# Reading a Binder Interface, One Change at a Time

The target is a DUF1987 domain-containing protein from Vogesella, and the sequence shown may be a single domain of it.

Target sequence: MQNLHIPATTYSPQVDFDFARHQLSLRGESYPENASVFFAPIMAALDAYLAPLDHVRISVDVQLAYFNSASTKAILAVFERLNAAAVAGNYVTVNWHSDPDDDTIMEFGQEIAEDNPALDVHLLELA

Starting binder sequence: SRLREYRRAAEEIYERARETMSEDEALAYLERLADEEAARGGDLPDEFMRGFTMAISYYELKRRR

The predicted pose of the binder on its target:
């Protein structure tokens, strides 16, 4: 399975999907001009990666300082896929990082945990 | 943060729409409301847009066909 790395830009996050190590991360800010175009290859790679997995331990790290509503839909779809993989028998840990001064990012992580109960979500504050 | 408040409001709107509309029609209605509010001058908090988007996405991703 080929790893996926997308460097961060002013408008889009760094995506680092190290499939060989089962370590996935999103970092930065997300408000790309066209969220569907930006996230389409990410979703395709994620789907292909998750499909054959059987009892694999996956670590996911998310550190997004900002994301717009168009990106929100794609982010939720990522977690729905991860939750389905956990329901299928994998072990998925999510480290959701938020600035303690940003209630909205922290609350979004809480809602993700509530909506995706098979995920082991850790809500972590940035120093 | 008012994220939960806005999400719950969107869910209530969806559930009431479902009394007279199909799932697809109710989702389209909710999307139209979010788009109209976003177009109104851009003063709405990001929490409103995120809350509505969460509700829409929840119904789109988790519904049974």
């Amino acid at each position: 399975m080929q790893n996926l790395h997308i460097p961060a830009t002013t408008y889009s996050p760094q995506v680092d999907f190290d499939f060989a190590r089962h370590q996935l991360s999103l970092r930065g800010e997300s408000y790309p001009e066209n969220a569907s175009v930006f996230f389409a290859p990410i979703m395709a790679a994620l789907d292909a990666y998750l499909a054959p997995l059987d009892h694999v331990r996956i670590s996911v790290d998310v550190q997004l300082a900002y994301f717009n509503s168009a990106s929100t839909k794609a982010i939720l779809a990522v977690f729905e896929r991860l939750n389905a993989a956990a329901v299928a028998g994998n072990y998925v840990t999510v480290n959701w990082h938020s600035d303690p001064d940003d209630d909205t990012i922290m609350e979004f992580g809480q809602e993700i945990a509530e909506d995706n109960p098979a995920l082991d979500v850790h809500l972590l504050e940035l120093a | 943060s008012r994220l939960r408040e806005y999400r719950r409001a969107a869910e209530e709107i969806y559930e009431r729409a479902r009394e007279t509309m199909s799932e697809d029609e109710a989702l389209a209605y909710l999307e139209r409301l979010a788009d109209e509010e976003a177009a109104r001058g851009g003063d709405l908090p990001d929490e409103f847009m995120r809350g509505f988007t969460m509700a829409i996405s929840y119904y789109e991703l988790k519904r049974r066909r």

The structures and the effects on binding described here are all computed from models, and none has been tested at the bench.

## Trial 1: positions 1 and 53

Does changing S to R at position 1 and T to W at position 53 make this binder a weaker binder of the target? Yes, weaker, by prediction, so the working design stays as it is. In that design, S1 packs on the target's D103 and E107 and hydrogen-bonds to E107, while T53, on helix 3, packs on T72 and K73. W53 does reach further, adding S69 and a side-chain hydrogen bond to that residue's backbone. R1, however, keeps only a backbone hydrogen bond to E107. Elsewhere, the binder's E47 loses its hydrogen bond to the target's T104, and E60 loses its salt bridge with K73. Those polar losses probably outweigh what the larger ring gains.

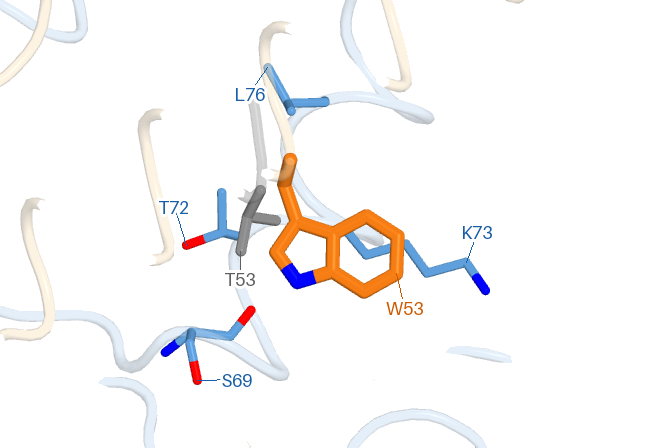
Close-up of T to W at position 53, with the old side chain in gray, the new one in orange and the target's S69, T72, K73 and L76 in blue. These views use one predicted model apiece and draw its polar contacts as dashes; the text counts only contacts that most of the models share.

## Trial 2: positions 8 and 62

Is the variant with R to Y at position 8 and K to T at position 62 an improvement over the working design for binding the target? No, it's a large step backward in the predictions, and neither change is kept. R8 is on helix 1 and K62 on helix 3, and neither has a steady contact with the target beforehand. The variant has no dependable modelled pose, so there are no new contacts to read. Both changes remove a positive charge, but the contacts don't explain so large a drop.

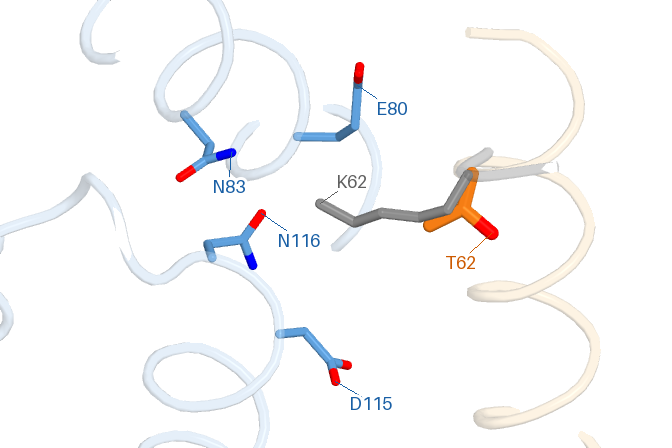
Close-up of K to T at position 62, the variant laid onto the earlier design's pose, with the target's E80, N83, D115 and N116.

## Trial 3: positions 4 and 7

Is complex formation with the target favoured or disfavoured by R to E at position 4 together with R to N at position 7? Strongly disfavoured, the model predicts, and the working design is unchanged. Both arginines sit on helix 1 facing acidic target residues: R4 forms salt bridges with E111 and E114, and R7 with E111 and D115. The variant's placement can't be trusted, so the reason has to come from charge. E4 would likely repel the glutamates that R4 attracts, and N7 has no charge with which to form a salt bridge.

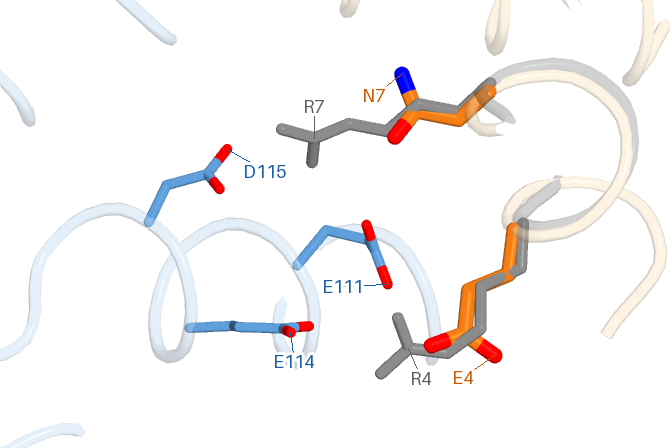
Close-up of R to E at position 4 and R to N at position 7, the variant laid onto the earlier design's pose, with the target's E111, E114 and D115.

## Trial 4: positions 50, 53 and 58

Does the set R to K at position 50, T to I at position 53 and Y to N at position 58 weaken or strengthen binding to the target? It weakens it greatly, according to the prediction, and the working design stands. All three positions lie on helix 3. R50's side chain hydrogen-bonds to the backbone of the target's F67 and packs on F67 and T104, T53 packs on T72 and K73, and Y58 only grazes D115. With no reliable pose for the variant, its contacts can't say which change does the harm.

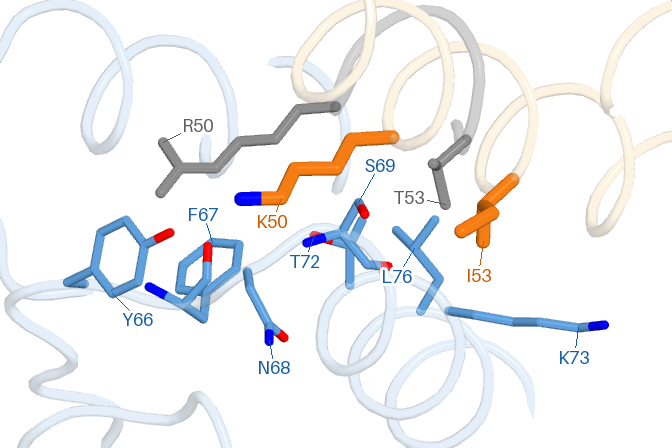
Close-up of R to K at position 50 and T to I at position 53, the variant laid onto the earlier design's pose, with the target's F67, S69, T72, K73 and L76 among the residues drawn.

## Trial 5: positions 3, 47 and 57

Please excuse the basic question, but what do L to M at position 3, E to K at position 47 and S to F at position 57 do to affinity for the target? They reduce it sharply, in the model's estimate, and none is carried forward. L3 packs on the target's E107 and F108, E47 packs on and hydrogen-bonds to T104, and S57 packs on L76. The new side chains have no trustworthy placement. One possible reason is size: F57 is far bulkier than serine and may not fit at L76 in this context.

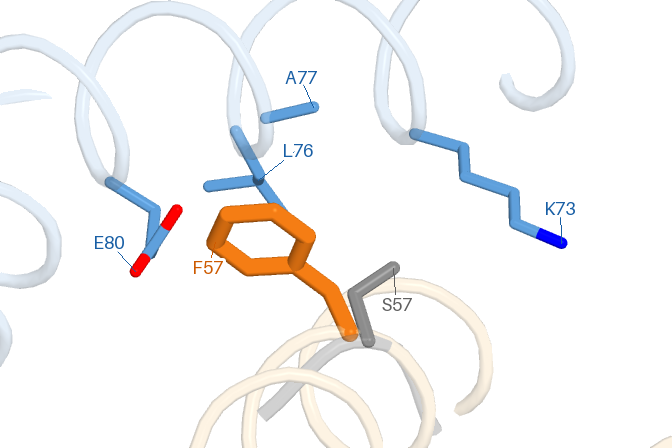
Close-up of S to F at position 57, the variant laid onto the earlier design's pose, with the target's K73, L76, A77 and E80.

## Trial 6: positions 3, 50 and 57

Does combining L to M at position 3, R to K at position 50 and S to F at position 57 confer improved recognition of the target? No, recognition is predicted to worsen, plainly though not drastically, and the working design remains. Before the change, L3 covers the target's E107 and F108, R50 holds the backbone of F67, and S57 touches L76. The variant lacks a pose firm enough to show what replaces them. Lysine keeps arginine's positive charge, so charge loss at position 50 is unlikely to be the reason.

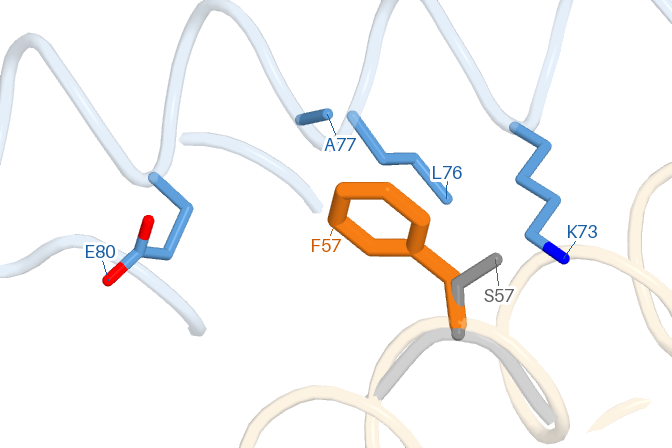
Close-up of S to F at position 57, the variant laid onto the earlier design's pose, with the target's K73, L76, A77 and E80.

## Trial 7: positions 3, 7 and 50

Do L to I at position 3, R to A at position 7 and R to K at position 50 make this binder a weaker binder of the target? Yes, much weaker, by prediction, and the working design is kept. L3 packs on the target's E107 and F108, R7 forms salt bridges with E111 and D115, and R50 bonds to the backbone of F67. The modelled pose is too uncertain to compare. The clearest likely cost is at position 7, where alanine has no charge to offer two acids, though the three changes aren't separated.

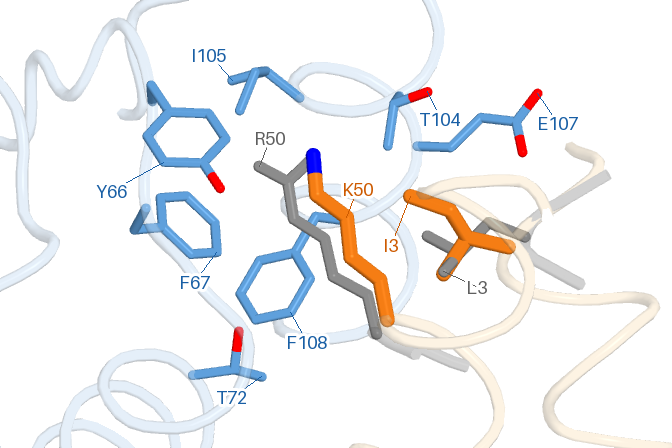
Close-up of R to K at position 50 and L to I at position 3, the variant laid onto the earlier design's pose, with the target's F67, T72, T104, E107 and F108 among the residues drawn.

## Trial 8: positions 47 and 60

Is the variant with E to D at position 47 and E to Q at position 60 an improvement over the working design for binding the target? No, it's predicted to be a large step backward, and the working design doesn't change. E47 packs on and hydrogen-bonds to the target's T104, while E60 forms a salt bridge with K73. No convincing pose comes out for the variant. Q60 is neutral, so it can't keep that salt bridge, and D47 is shorter and may reach T104 less well.

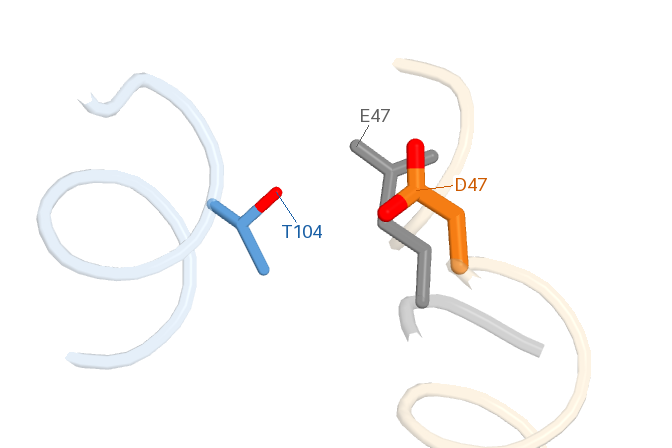
Close-up of E to D at position 47, the variant laid onto the earlier design's pose, with the target's T104.

## Trial 9: positions 47 and 50

Is complex formation with the target favoured or disfavoured by E to K at position 47 plus R to K at position 50? Strongly favoured, the model predicts, and both changes enter the working design. E47 contacts only the target's T104. K47 packs on D103, T104 and E107 and forms salt bridges with both acids. K50 keeps the side-chain hydrogen bond to the backbone of F67 and adds packing on F108. The binder's L3 and E31 also gain polar contacts, to E107 and K73, while S1 loses its hydrogen bond to E107. A positive charge beside D103 and E107 is the likeliest reason, though the pair isn't tested apart here.

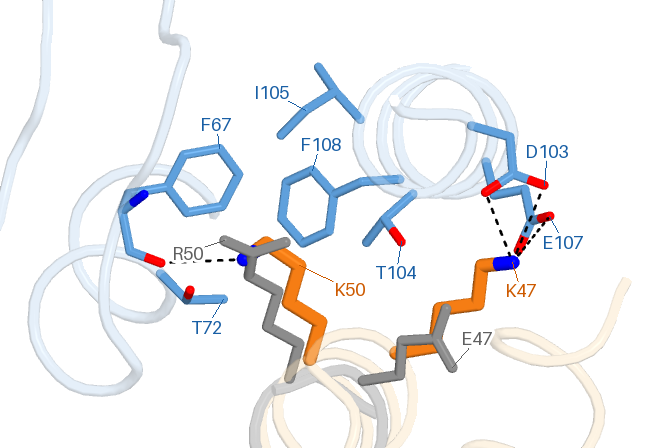
Close-up of R to K at position 50 and E to K at position 47, with the target's F67, T72, D103, T104, E107 and F108 among the residues drawn.

## Trial 10: positions 3 and 57

Does L to M at position 3 with S to F at position 57 weaken or strengthen binding to the new working design's target site? It weakens it greatly, by prediction, and the two lysines stay without these additions. L3 now packs on the target's E107 and F108 and makes a backbone hydrogen bond to E107. S57 has only slight contact with K73 and L76. The variant can't be placed with confidence, and the earlier contacts alone don't account for the size of the loss.

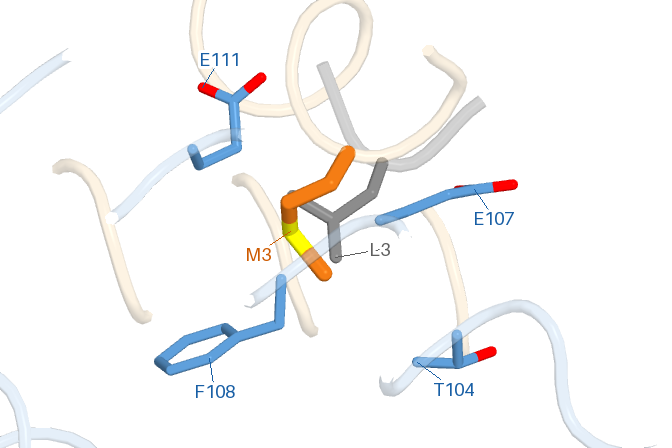
Close-up of L to M at position 3, the variant laid onto the earlier design's pose, with the target's T104, E107, F108 and E111.

## Trial 11: positions 53 and 57

Please excuse the basic question, but what does T to I at position 53 with S to F at position 57 do to affinity for the target? It reduces it sharply, in the prediction, so T53 and S57 remain. T53 packs on the target's S69, T72 and K73, and S57 lies lightly against K73 and L76. Both replacements are larger and more water-repelling. The model doesn't settle on a pose, so whether they crowd the site is only a guess.

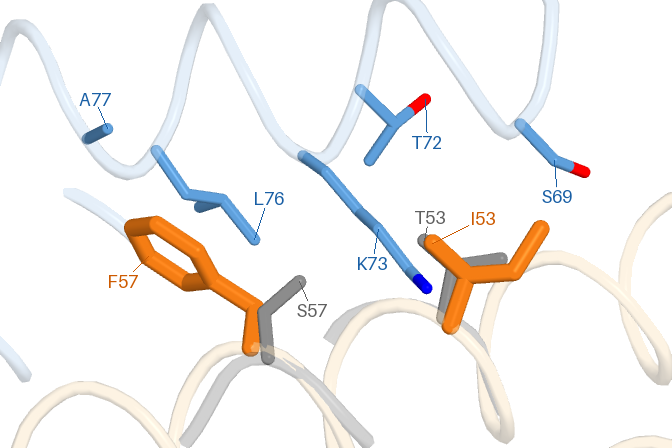
Close-up of T to I at position 53 and S to F at position 57, the variant laid onto the earlier design's pose, with the target's S69, T72, K73, L76 and A77.

## Trial 12: positions 53 and 58

Does T to I at position 53 with Y to N at position 58 confer improved recognition of the target? No, recognition is predicted to worsen greatly, and the working design holds. T53 already packs on the target's S69, T72 and K73, whereas Y58 has no lasting contact to lose. The variant's pose is again too doubtful to interpret, and the contacts offer no clear explanation.

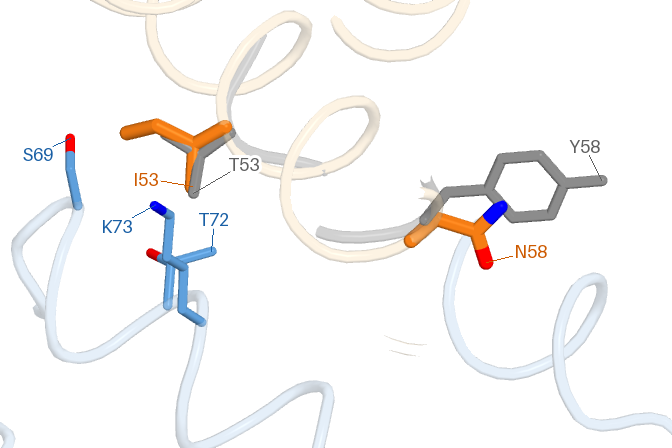
Close-up of Y to N at position 58 and T to I at position 53, the variant laid onto the earlier design's pose, with the target's S69, T72 and K73.

## Trial 13: positions 53, 57 and 58

Does joining T to I at position 53, S to F at position 57 and Y to N at position 58 make this binder a weaker binder of the target? No, a stronger one, by a plain margin in the prediction, and all three changes are carried forward. I53 packs on the same target residues as T53: S69, T72 and K73. F57 packs on L76, A77 and E80, where S57 has little contact, and N58 hydrogen-bonds to D115. The binder loses E31's salt bridge with K73 and D46's packing on T104. Since I53 fares badly with either partner alone, the gain seems to depend on F57 and N58 together, perhaps because one adds greasy surface and the other a polar contact.

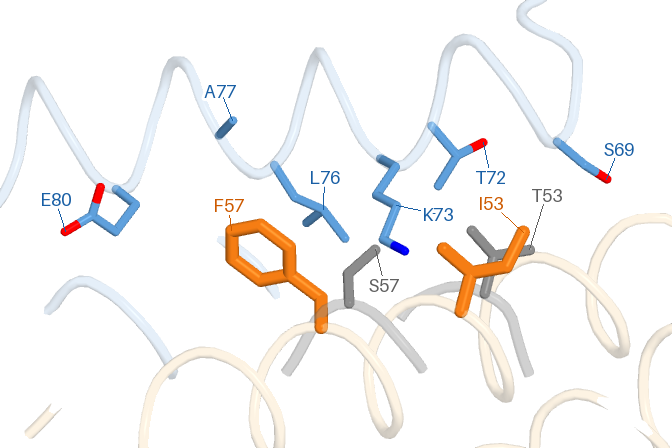
Close-up of T to I at position 53 and S to F at position 57, with the target's S69, T72, K73, L76, A77 and E80.

## Trial 14: positions 3, 37 and 44

Is the variant with L to M at position 3, E to L at position 37 and L to V at position 44 an improvement over the working design for binding the target? No, it's predicted to be on par, and the working design is left alone. M3 keeps the backbone hydrogen bond to the target's E107 and the packing on E107 and F108, and adds T104. Positions 37 and 44 have no steady target contact before or after. Swapping one flexible, water-repelling side chain for another at position 3 probably changes little.

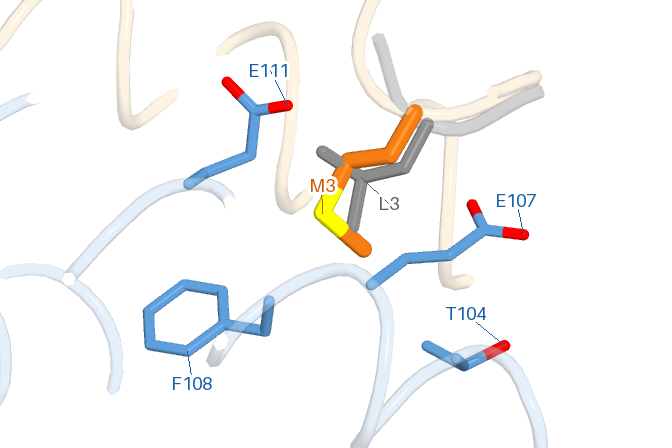
Close-up of L to M at position 3, with the target's T104, E107, F108 and E111.

## Trial 15: positions 4, 31 and 58

Is complex formation with the target favoured or disfavoured by R to E at position 4, E to V at position 31 and N to L at position 58? Strongly disfavoured, by prediction, so none is adopted. R4 forms salt bridges with the target's E111 and E114, N58 hydrogen-bonds to D115, and E31 has no steady contact. The variant's own contacts can't be read reliably. E4 probably meets like charge, and L58 has no polar side chain to offer D115.

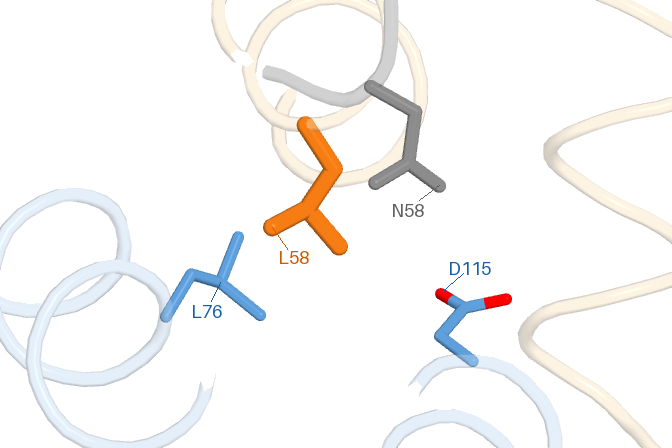
Close-up of N to L at position 58, the variant laid onto the earlier design's pose, with the target's L76 and D115.

## Trial 16: positions 7, 46 and 47

Do R to N at position 7, D to N at position 46 and K to E at position 47 weaken or strengthen binding to the target? They weaken it greatly, the model predicts, and the working design persists. R7 forms salt bridges with the target's E111 and D115, K47 does so with D103 and E107, and D46 only skims F67 and T104. No solid pose supports the variant. The likely problem is charge: N7 gives up a positive charge, and E47 puts a negative one near two acids.

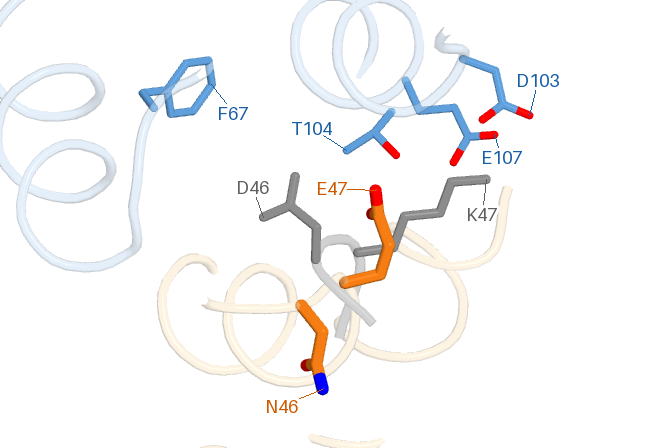
Close-up of K to E at position 47 and D to N at position 46, the variant laid onto the earlier design's pose, with the target's F67, D103, T104 and E107.

## Trial 17: positions 1, 47 and 57

Please excuse the basic question, but what do S to R at position 1, K to E at position 47 and F to L at position 57 do to affinity for the target? They reduce it sharply, by prediction, and the working design is retained. R1 swaps packing on the target's E107 for a hydrogen bond to Q110. E47 bonds to and packs on T104 but loses both salt bridges, to D103 and E107. L57 packs on K73 and L76, no longer on A77 or E80. The binder's N58 and E60 also lose their polar contacts with D115 and K73. Lost charge pairing probably matters most.

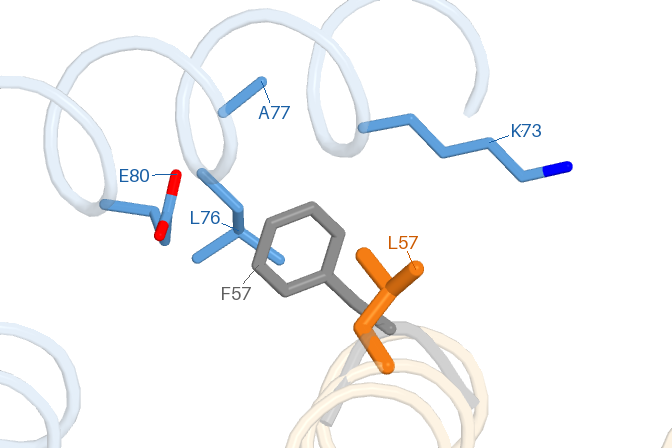
Close-up of F to L at position 57, with the target's K73, L76, A77 and E80.

## Trial 18: positions 3, 50 and 57

Does the trio L to E at position 3, K to R at position 50 and F to Y at position 57 confer improved recognition of the target? No, recognition is predicted to worsen greatly, and the working design stays. L3 packs on the target's E107 and F108, K50 holds the backbone of F67, and F57 covers L76, A77 and E80. The variant yields no pose worth reading closely. E3 would probably suffer most, being negative beside E107.

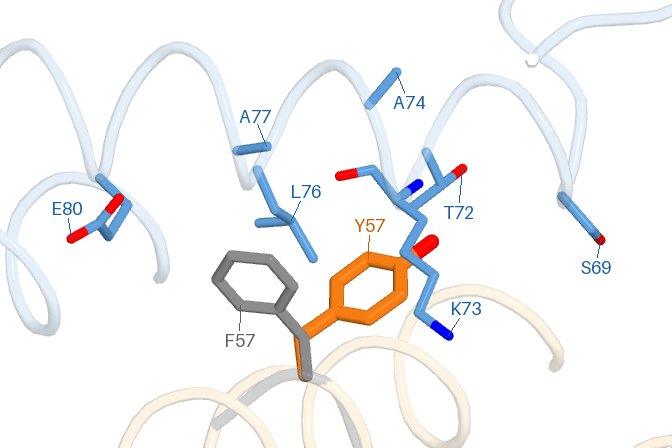
Close-up of F to Y at position 57, the variant laid onto the earlier design's pose, with the target's K73, L76, A77 and E80 among the residues drawn.

## Trial 19: positions 1, 50 and 53

Do S to P at position 1, K to R at position 50 and I to W at position 53 make this binder a weaker binder of the target? Yes, much weaker, in the model's estimate, and they are set aside. P1 loses S1's packing on the target's E107, although the binder's R2 now packs there and hydrogen-bonds to Q110. R50 keeps the bond to the backbone of F67 and gains one to T72, but no longer packs on T104. W53 makes only faint contact with S69, T72 and L76, where I53 packs firmly on S69, T72 and K73. The bulk of tryptophan may fit poorly here.

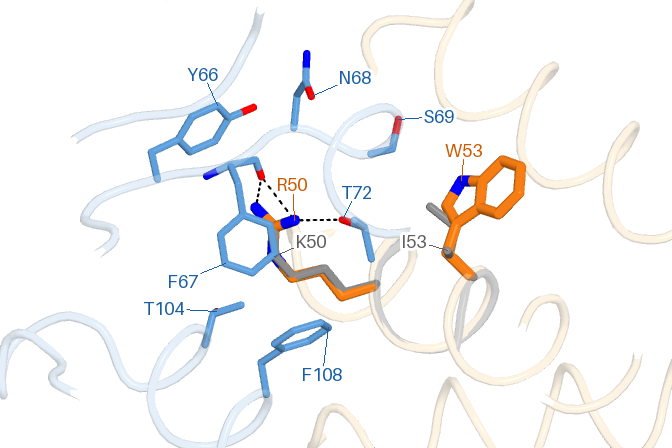
Close-up of K to R at position 50 and I to W at position 53, with the target's F67, S69, T72, T104 and F108 among the residues drawn.

## The design that comes out ahead

The overall best is the design from trial 13, carrying K47, K50, I53, F57 and N58. It is predicted to bind far more strongly than the starting binder.

Final binder sequence: SRLREYRRAAEEIYERARETMSEDEALAYLERLADEEAARGGDLPDKFMKGFIMAIFNYELKRRR

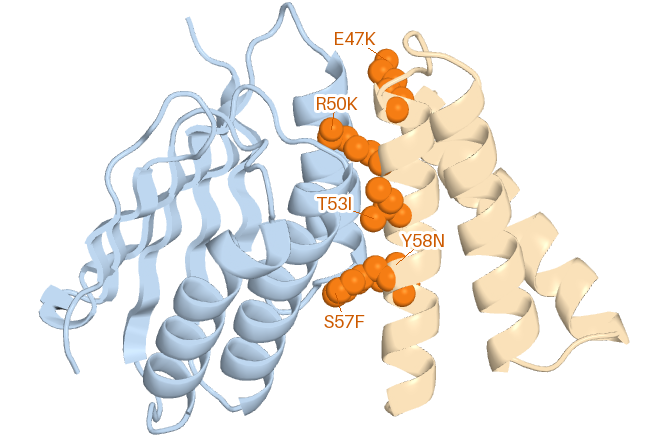
The whole final complex, with the target in pale blue, the binder in pale orange and the side chains that differ from the start as orange spheres.

## What this target wants from a binder

The predictions favor a binder that answers the target's acidic patch with positive charge. On helix 1, R4 and R7 face E111, E114 and D115, and every variant that replaces either one is predicted to do much worse, though always alongside other changes. On helix 3, K47 suits D103 and E107. It helps when paired with K50, while E47K without R50K fails in other company, so the credit is shared. Position 50 needs a long, positive side chain that can reach the backbone of F67. Both K and R manage this, and which is better isn't isolated.

Between these charges, the predictions favor water-repelling contact. Position 3 suits L, with M apparently equivalent, while a negative residue there is a poor bet. M54 packs on L76, F108 and E111, and L61 on E80, but neither is varied. I53 and F57 cover the stretch from S69 to E80, with N58 adding a polar contact to D115. These three work as a set: with I53 in place, leaving out either F57 or N58 is predicted to be costly. E60 is worth keeping for its salt bridge with K73.

What to avoid is negative charge near D103, E107, E111 and E114, and tryptophan at position 53, which does poorly in both combinations tried. A good change in the wrong company can also fail, so partners are best judged together.